# Side chains at the interface of a minibinder and a TPR-like protein

A phenylalanine offers its aromatic ring from one helix of the target, a MalT-like TPR region domain-containing protein from leotiomyceta. It belongs to a largely helical site that mixes nonpolar, polar and charged side chains, addressed here by a 64-residue minibinder. All structures and binding effects below come from computation, not experiment.

Target sequence: MCQRALLGYEKACGPNHTSTLNVVDTFGLLYKFQGNLDEAEKMYQRALQGYEKALGLENVARYRPALVTIENLGDLFAAQERLGEAKEMYSRACTCFQALLGPSSDICQRLERRLASLDAT

Starting binder: PSIRDPIVSNVHRMFPIEPDEVRGILDFLARETRGEGLSLAQHLILLALHVDEIVREYRRWAAQ

A model of the two together, with the target as the first chain:
Amino acid sequence: MCQRALLGYEKACGPNHTSTLNVVDTFGLLYKFQGNLDEAEKMYQRALQGYEKALGLENVARYRPALVTIENLGDLFAAQERLGEAKEMYSRACTCFQALLGPSSDICQRLERRLASLDAT
Amino acid sequence: PSIRDPIVSNVHRMFPIEPDEVRGILDFLARETRGEGLSLAQHLILLALHVDEIVREYRRWAAQ
């Protein structure tokens, strides 16, 4: 992992710059791939909280990388059988992506299928 | 299993870039930085920080 590169970008751009936060999300993905789910959640939560701080809640709803972080949290919660938390994340992402891309987008259709799958269990 | 497919999916979702084009961009970056020995994760980080410029450069190169 390139943690030294992340530290350098944090110093150059600030810890809540959207470019820095996109990298933080990517570390969440890498930790999840390694099976380190606690660290993955820390990275995704940091990224989401940073987007909210930098952009405000209204603009987070229109910033596609932030919505991907919300979906990634949903996936992480679902992998841990935290189904209520997964549903909250998928619902938030789905509402925002519908407004941004339209309900027929493949992202929205995927999120709707995941929500339906959670209700069926 | 490779980290490459999850990375391609994440970039595709973050930026409206088709998965095959994301793969092409990662391969393009690997060619442009081969003398530096950058890892796939470093290429993804570079793309995430400079996405618009790198996408434009790749598309110009690919259209030749």
């Amino acid at each position: 992992m390139c943690q030294r590169a992340l530290l350098g970008y944090e110093k150059a751009c600030g810890p809540n710059h959207t470019s820095t936060l996109n990298v933080v999300d990517t570390f969440g993905l890498l930790y999840k791939f390694q099976g380190n789910l606690d660290e993955a959640e820390k990275m995704y939560q940091r990224a989401l909280q940073g987007y909210e701080k930098a952009l405000g809640l209204e603009n987070v709803a229109r910033y596609r990388p932030a919505l991907v972080t919300i979906e990634n949290l949903g996936d992480l919660f679902a992998a841990q059988e935290r189904l209520g938390e997964a549903k909250e994340m998928y619902s938030r992402a789905c509402t925002c992506f519908q407004a941004l891309l339209g309900p027929s987008s493949d992202i929205c259709q995927r999120l709707e299928r995941r929500l339906a799958s959670l209700d069926a269990t | 299993p490779s980290i490459r497919d999850p990375i391609v999916s994440n970039v595709h979702r973050m930026f409206p870039i088709e998965p095959d084009e994301v793969r092409g961009i990662l391969d393009f970056l690997a060619r442009e930085t081969r003398g530096e020995g950058l890892s796939l994760a470093q290429h993804l980080i570079l793309l995430a920080l400079h996405v618009d410029e790198i996408v434009r450069e790749y598309r110009r190169w690919a259209a030749q």

On binder helix 1, Ile3 rests against target Phe33 and Leu30, while Asn10, Arg13 and Met14 meet a more polar surface around target Asp25 and Asn72. On binder helix 3, Leu44, Ile45 and Leu49 cover a patch that includes target Tyr9, Val23, Thr26 and Phe27. Each mutant is made from the current lead, the best design so far, and compared with it.

## The contact faces of helices 1 and 3

The predicted effect of I3L with I45K on binding, judged against the starting design, is a reduction. Binder Ile3 originally touches target Leu30 and Phe33, and binder Ile45 lies against target Cys2, Val23 and Phe27. The mutant cannot be placed reliably on the target. A charged lysine seems ill suited to that nonpolar patch, although this pair does not separate the two edits.

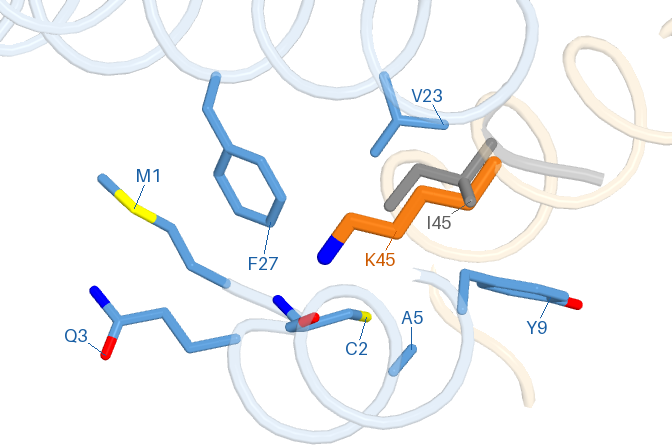
I45K is laid onto the earlier pose near target Cys2, Val23 and Phe27, with the old side chain gray, the new one orange and target residues blue. In every panel, a dashed line is a polar contact in that particular model; the text counts only contacts that most of the models share.

With F15N applied, binding is expected to be greatly reduced. Binder Phe15 only grazes target Asn22, and the mutant has no dependable bound arrangement, so the contacts do not explain the loss. The ring may instead support the binder's own fold in a way that a small amide cannot.

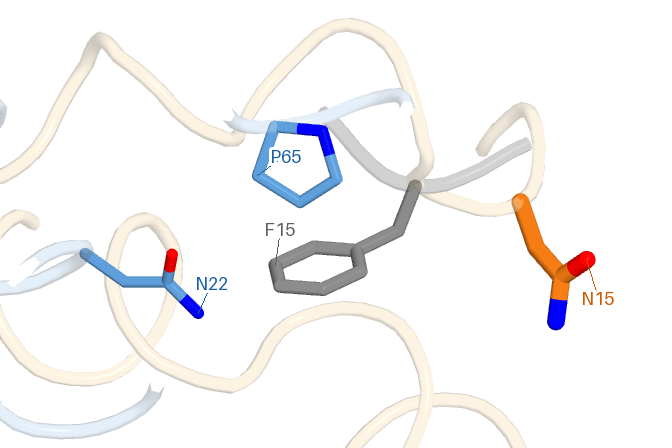
F15N is overlaid on the earlier pose beside target Asn22 and Pro65.

For the mutant with S2L and I3F, the computed result is a large loss of binding relative to the current lead. Binder Ser2, in a loop, brushes target Phe33, next to the contact made by binder Ile3. No convincing complex emerges after the edits. Both add bulk and could crowd this spot, but either might be responsible.

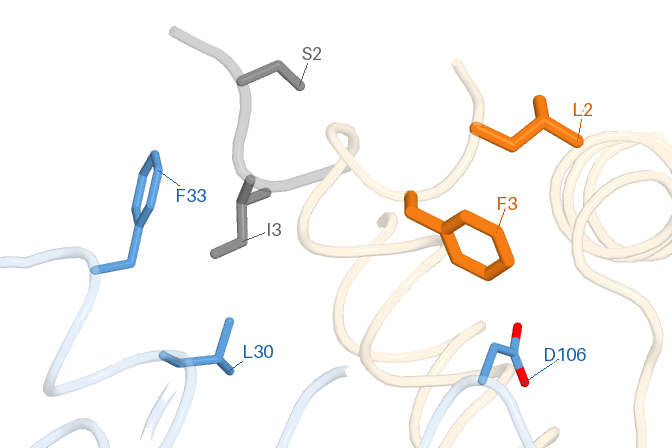
S2L and I3F are laid onto the earlier pose near target Leu30, Phe33 and Asp106.

The mutant with I3E and N10R is predicted to bind much more weakly than the current lead. Binder Asn10 hydrogen-bonds to target Asp25 and Asn72 and leans on target Leu29. Arginine may be too long to reproduce that bridge, while glutamate brings a charge to the nonpolar contact of binder Ile3. The mutant's placement is uncertain, so both explanations are inferences.

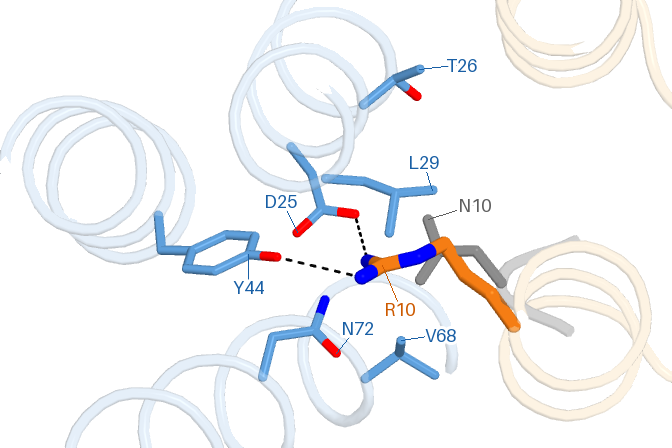
N10R appears among target Asp25, Leu29 and Asn72.

When M14W is assessed, the mutant is modelled to bind far less strongly than the current lead. Binder Met14 fits among target Asn22, Asp25, Pro65 and Val68, whereas the tryptophan version finds no trustworthy fit. A slender, flexible chain can probably occupy a space that excludes a rigid double ring.

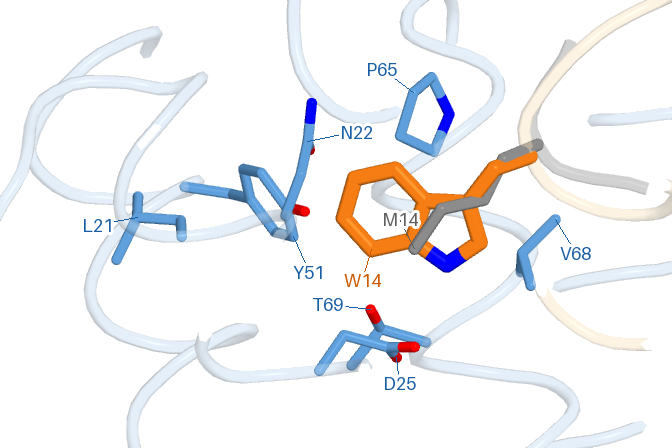
M14W is overlaid on the earlier pose among target Asn22, Asp25, Pro65 and Val68.

Relative to the current lead, L49A is predicted to bind far better. Binder Leu49 contacts target Tyr9, Ser19 and Val23. Alanine keeps the tyrosine contact and makes a backbone hydrogen bond with target Ser19, while neighboring binder His50 now rests against target Tyr9 and hydrogen-bonds to it. Removing bulk apparently lets the end of helix 3 settle more closely. L49A is carried forward.

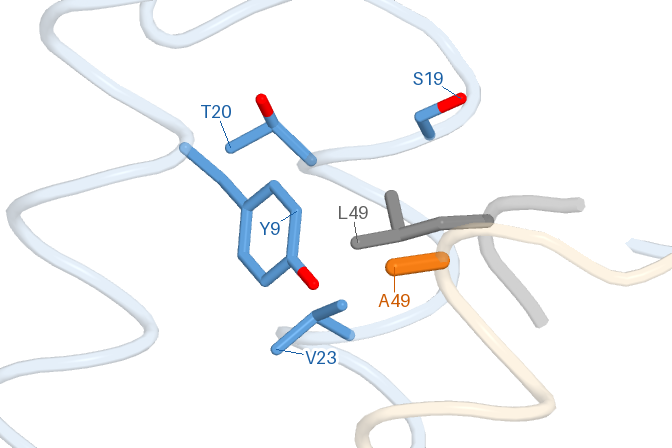
L49A is shown with target Tyr9, Ser19 and Val23.

## The surface around target Asn22 and Val23

Judged against the current lead, the computed effect of M14I with F15S is a large reduction in binding. Binder Met14 and Phe15 both lie against target Asn22 in this lead, and the mutant yields no reliable complex. Isoleucine branches near the backbone and may lack methionine's reach, while serine gives up the ring. Their separate costs are unknown.

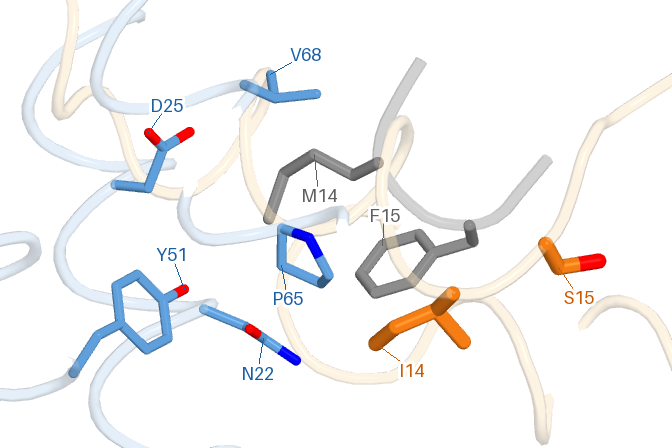
M14I and F15S are laid onto the earlier pose near target Asn22, Pro65 and Val68.

With I45Y applied, predicted binding falls sharply. Binder Ile45 touches target Cys2, Val23 and Phe27; tyrosine keeps only the valine contact and reaches target Glu10. The binder shifts, so that its Leu44 replaces its Ala41 against target Leu30, and the hydrogen bonds to target Ser19 and Tyr9 disappear. The ring is probably too large to fit without displacing helix 3.

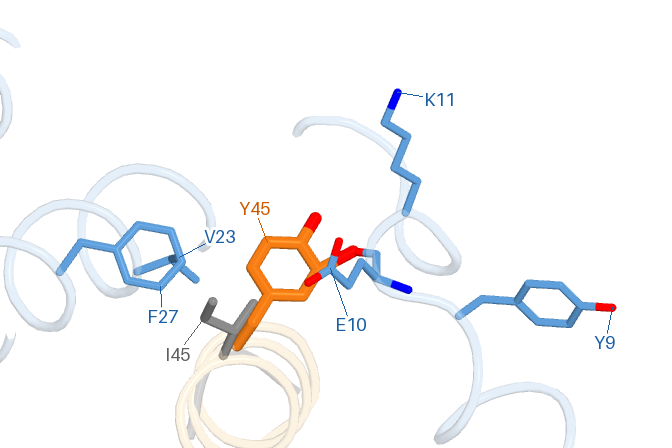
I45Y is shown near target Glu10, Val23 and Phe27, with the old binder laid onto the new pose.

For R13H with M14E, the modelled result is a large loss of binding relative to the current lead. Binder Arg13 forms a salt bridge with target Glu71, a hydrogen bond with target Asn72 and a backbone hydrogen bond with target Arg64. The mutant has no well-defined placement. Histidine, shorter and mostly neutral, probably cannot sustain the salt bridge, and glutamate in place of binder Met14 may repel target Asp25.

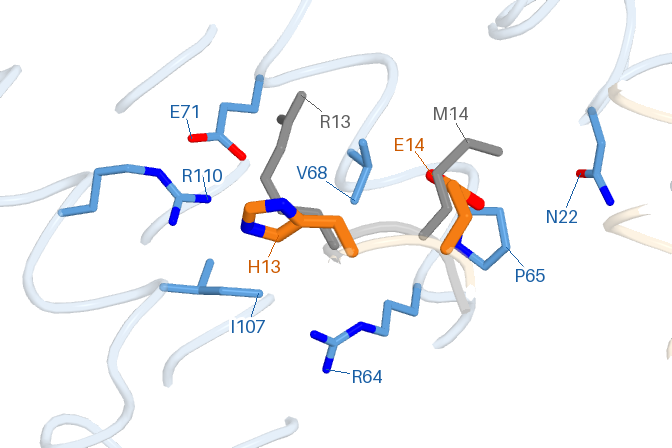
R13H and M14E are overlaid on the earlier pose near target Asn22, Arg64, Val68 and Glu71.

## The aromatic contacts at target Phe33 and Tyr9

The I3V mutant is expected to show much weaker binding than the current lead. Binder Ile3 rests on target Phe33 in this lead, and valine does too. Being one carbon smaller, it may cover the ring less well, but the contacts do not account for so large an effect.

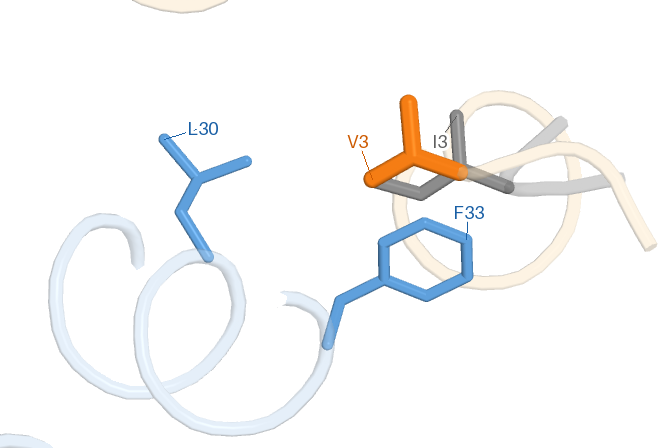
I3V appears beside target Leu30 and Phe33.

When A49I is assessed, the mutant is predicted to bind far less strongly than the current lead. Isoleucine touches target Tyr9 and Val23 but loses alanine's backbone hydrogen bond to target Ser19. Binder His50 no longer hydrogen-bonds to the tyrosine, and binder Phe15 and Ala41 lose their contacts with target Asn22 and Leu30, respectively. Like leucine, isoleucine seems to prop the helix away from the surface.

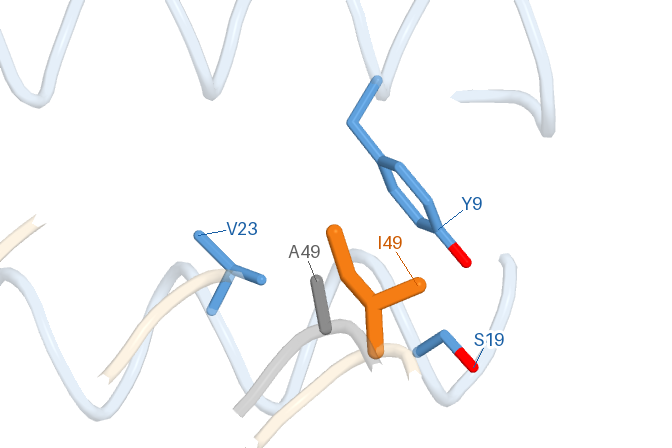
A49I is shown with target Tyr9, Ser19 and Val23.

Relative to the current lead, I3L with P16G is computed to bind better. Binder Leu3 reaches both target Leu30 and Phe33, where isoleucine meets only the latter. In the binder's loop, glycine gives up most of proline's contact with target Arg64, while binder His12 gains a backbone hydrogen bond to that arginine. Broader nonpolar contact, a more flexible loop or both could explain the gain, and both edits are carried forward. Leucine's acceptance here also points to I45K as the likelier cause of the first mutant's loss.

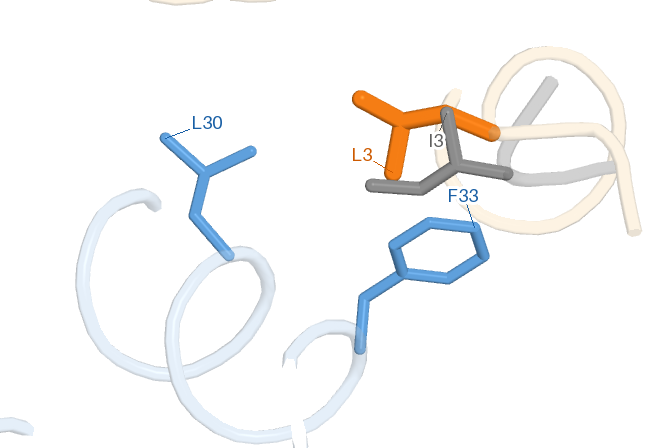
I3L appears beside target Leu30 and Phe33.

The predicted effect of L3Q on binding, judged against the current lead, is a reduction. Where binder Leu3 covers target Leu30 and Phe33, glutamine only skims the ring. Binder Ile7 and Ile45 pick up contacts with target Phe33 and Leu30, respectively, but binder Asn10 loses its hydrogen bond to target Asp25. A polar amide appears to be a poorer partner for this hydrophobic pair.

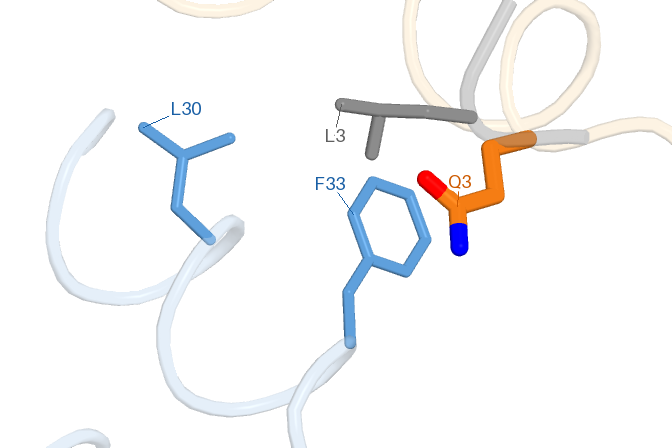
L3Q is shown with target Leu30 and Phe33.

With A49D applied, binding is expected to drop steeply. Aspartate touches target Tyr9 and Val23 without alanine's backbone hydrogen bond to target Ser19. Binder Ile45 loses contact with target Cys2 and Val23, and binder Ala48 loses a backbone hydrogen bond to target Asn22. Extra size probably interferes again, and partly burying a charge may add to the cost.

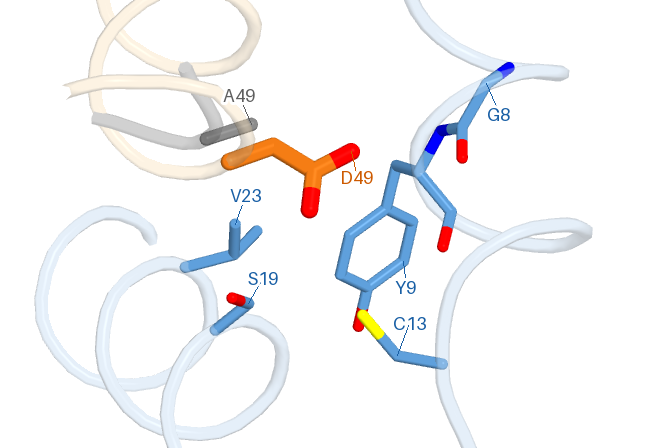
A49D appears among target Tyr9, Ser19 and Val23.

## The charged patch at target Glu71

For R13Q with I45V, the computed result is a large loss of binding relative to the current lead. Glutamine keeps arginine's backbone hydrogen bond to target Arg64 and its contact with target Val68, but not its links to target Glu71, Asn72 and Ile107. Valine retains target Val23 while losing target Cys2 and Phe27. The bond from binder Asn10 to target Asp25 also goes. Both side chains shorten together, so neither edit can be blamed alone.

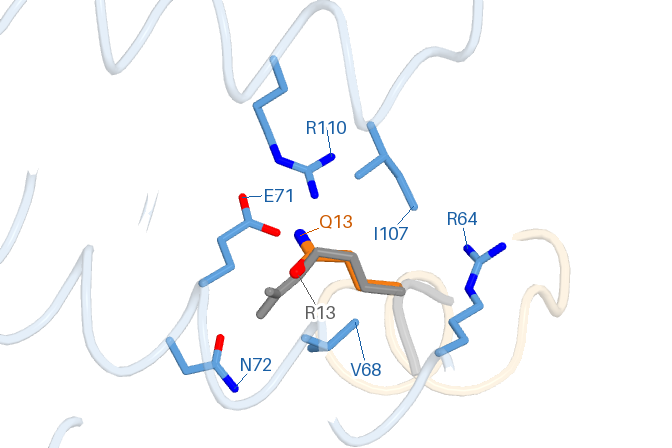
R13Q is shown with target Arg64, Val68, Glu71 and Asn72.

The R13D mutant is predicted to show weaker binding than the current lead. Binder Arg13 pairs with target Glu71 while lying near the like charge of target Arg110. Aspartate reverses this arrangement, forming a salt bridge with target Arg110 and sitting near the acidic target Glu71. It loses the links to target Asn72 and Ile107, and binder Asn10 again loses its bond to target Asp25. The new ion pair seems to compensate only in part.

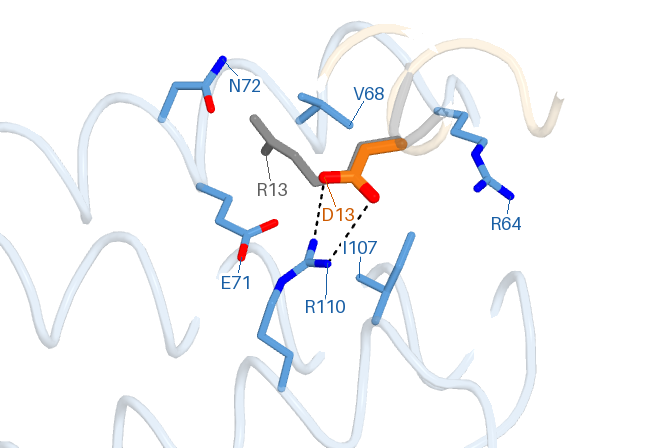
R13D appears among target Glu71, Asn72, Ile107 and Arg110.

## The contact at target Thr26

When L44A is assessed, the mutant is modelled to bind more strongly than the current lead. Binder Leu44 lies against target Thr26, which alanine scarcely reaches. Binder Ile45 gains a contact with target Leu30, although binder Ala48 loses its backbone hydrogen bond to target Asn22. The smaller side chain may let helix 3 adjust to a better overall fit. L44A is carried forward.

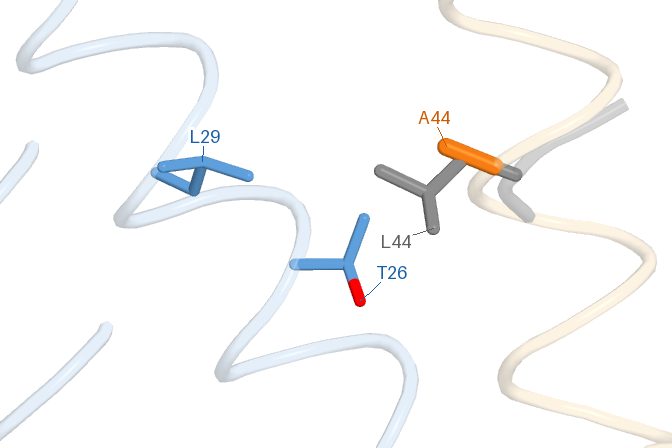
L44A is shown beside target Thr26 and Leu29.

## The whole interface

The best design overall combines I3L, P16G, L44A and L49A. It is predicted to bind far better than the start, and its interface is modelled with confidence.

Final binder: PSLRDPIVSNVHRMFGIEPDEVRGILDFLARETRGEGLSLAQHAILLAAHVDEIVREYRRWAAQ

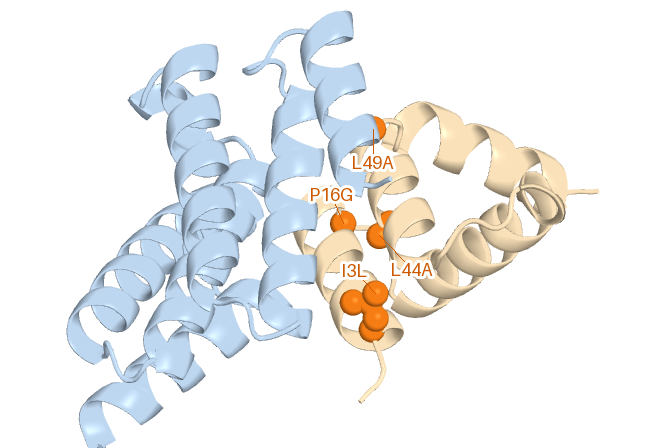
The final complex shows the target in pale blue and the binder in pale orange, with side chains that differ from the start as orange spheres.

On binder helix 1, the predictions favor a medium-sized aliphatic residue such as leucine at position 3, against target Leu30 and Phe33; valine and glutamine fare worse. They favor keeping binder Asn10 between target Asp25 and Asn72, although it is never edited alone, and binder Arg13 reaching target Glu71 and Asn72. Flexible binder Met14 is preferred to tryptophan, and aromatic binder Phe15 to asparagine. Glycine suits the following loop, at least alongside binder Leu3.

On binder helix 3, the predictions favor isoleucine at position 45, against target Cys2, Phe27 and Leu30, with small alanines at positions 44 and 49. In this arrangement, binder Ala49 and His50 hydrogen-bond to target Ser19 and Tyr9, respectively. The choices to avoid are a bulky ring at binder position 45, probably a charge there too, and larger or charged side chains at binder position 49.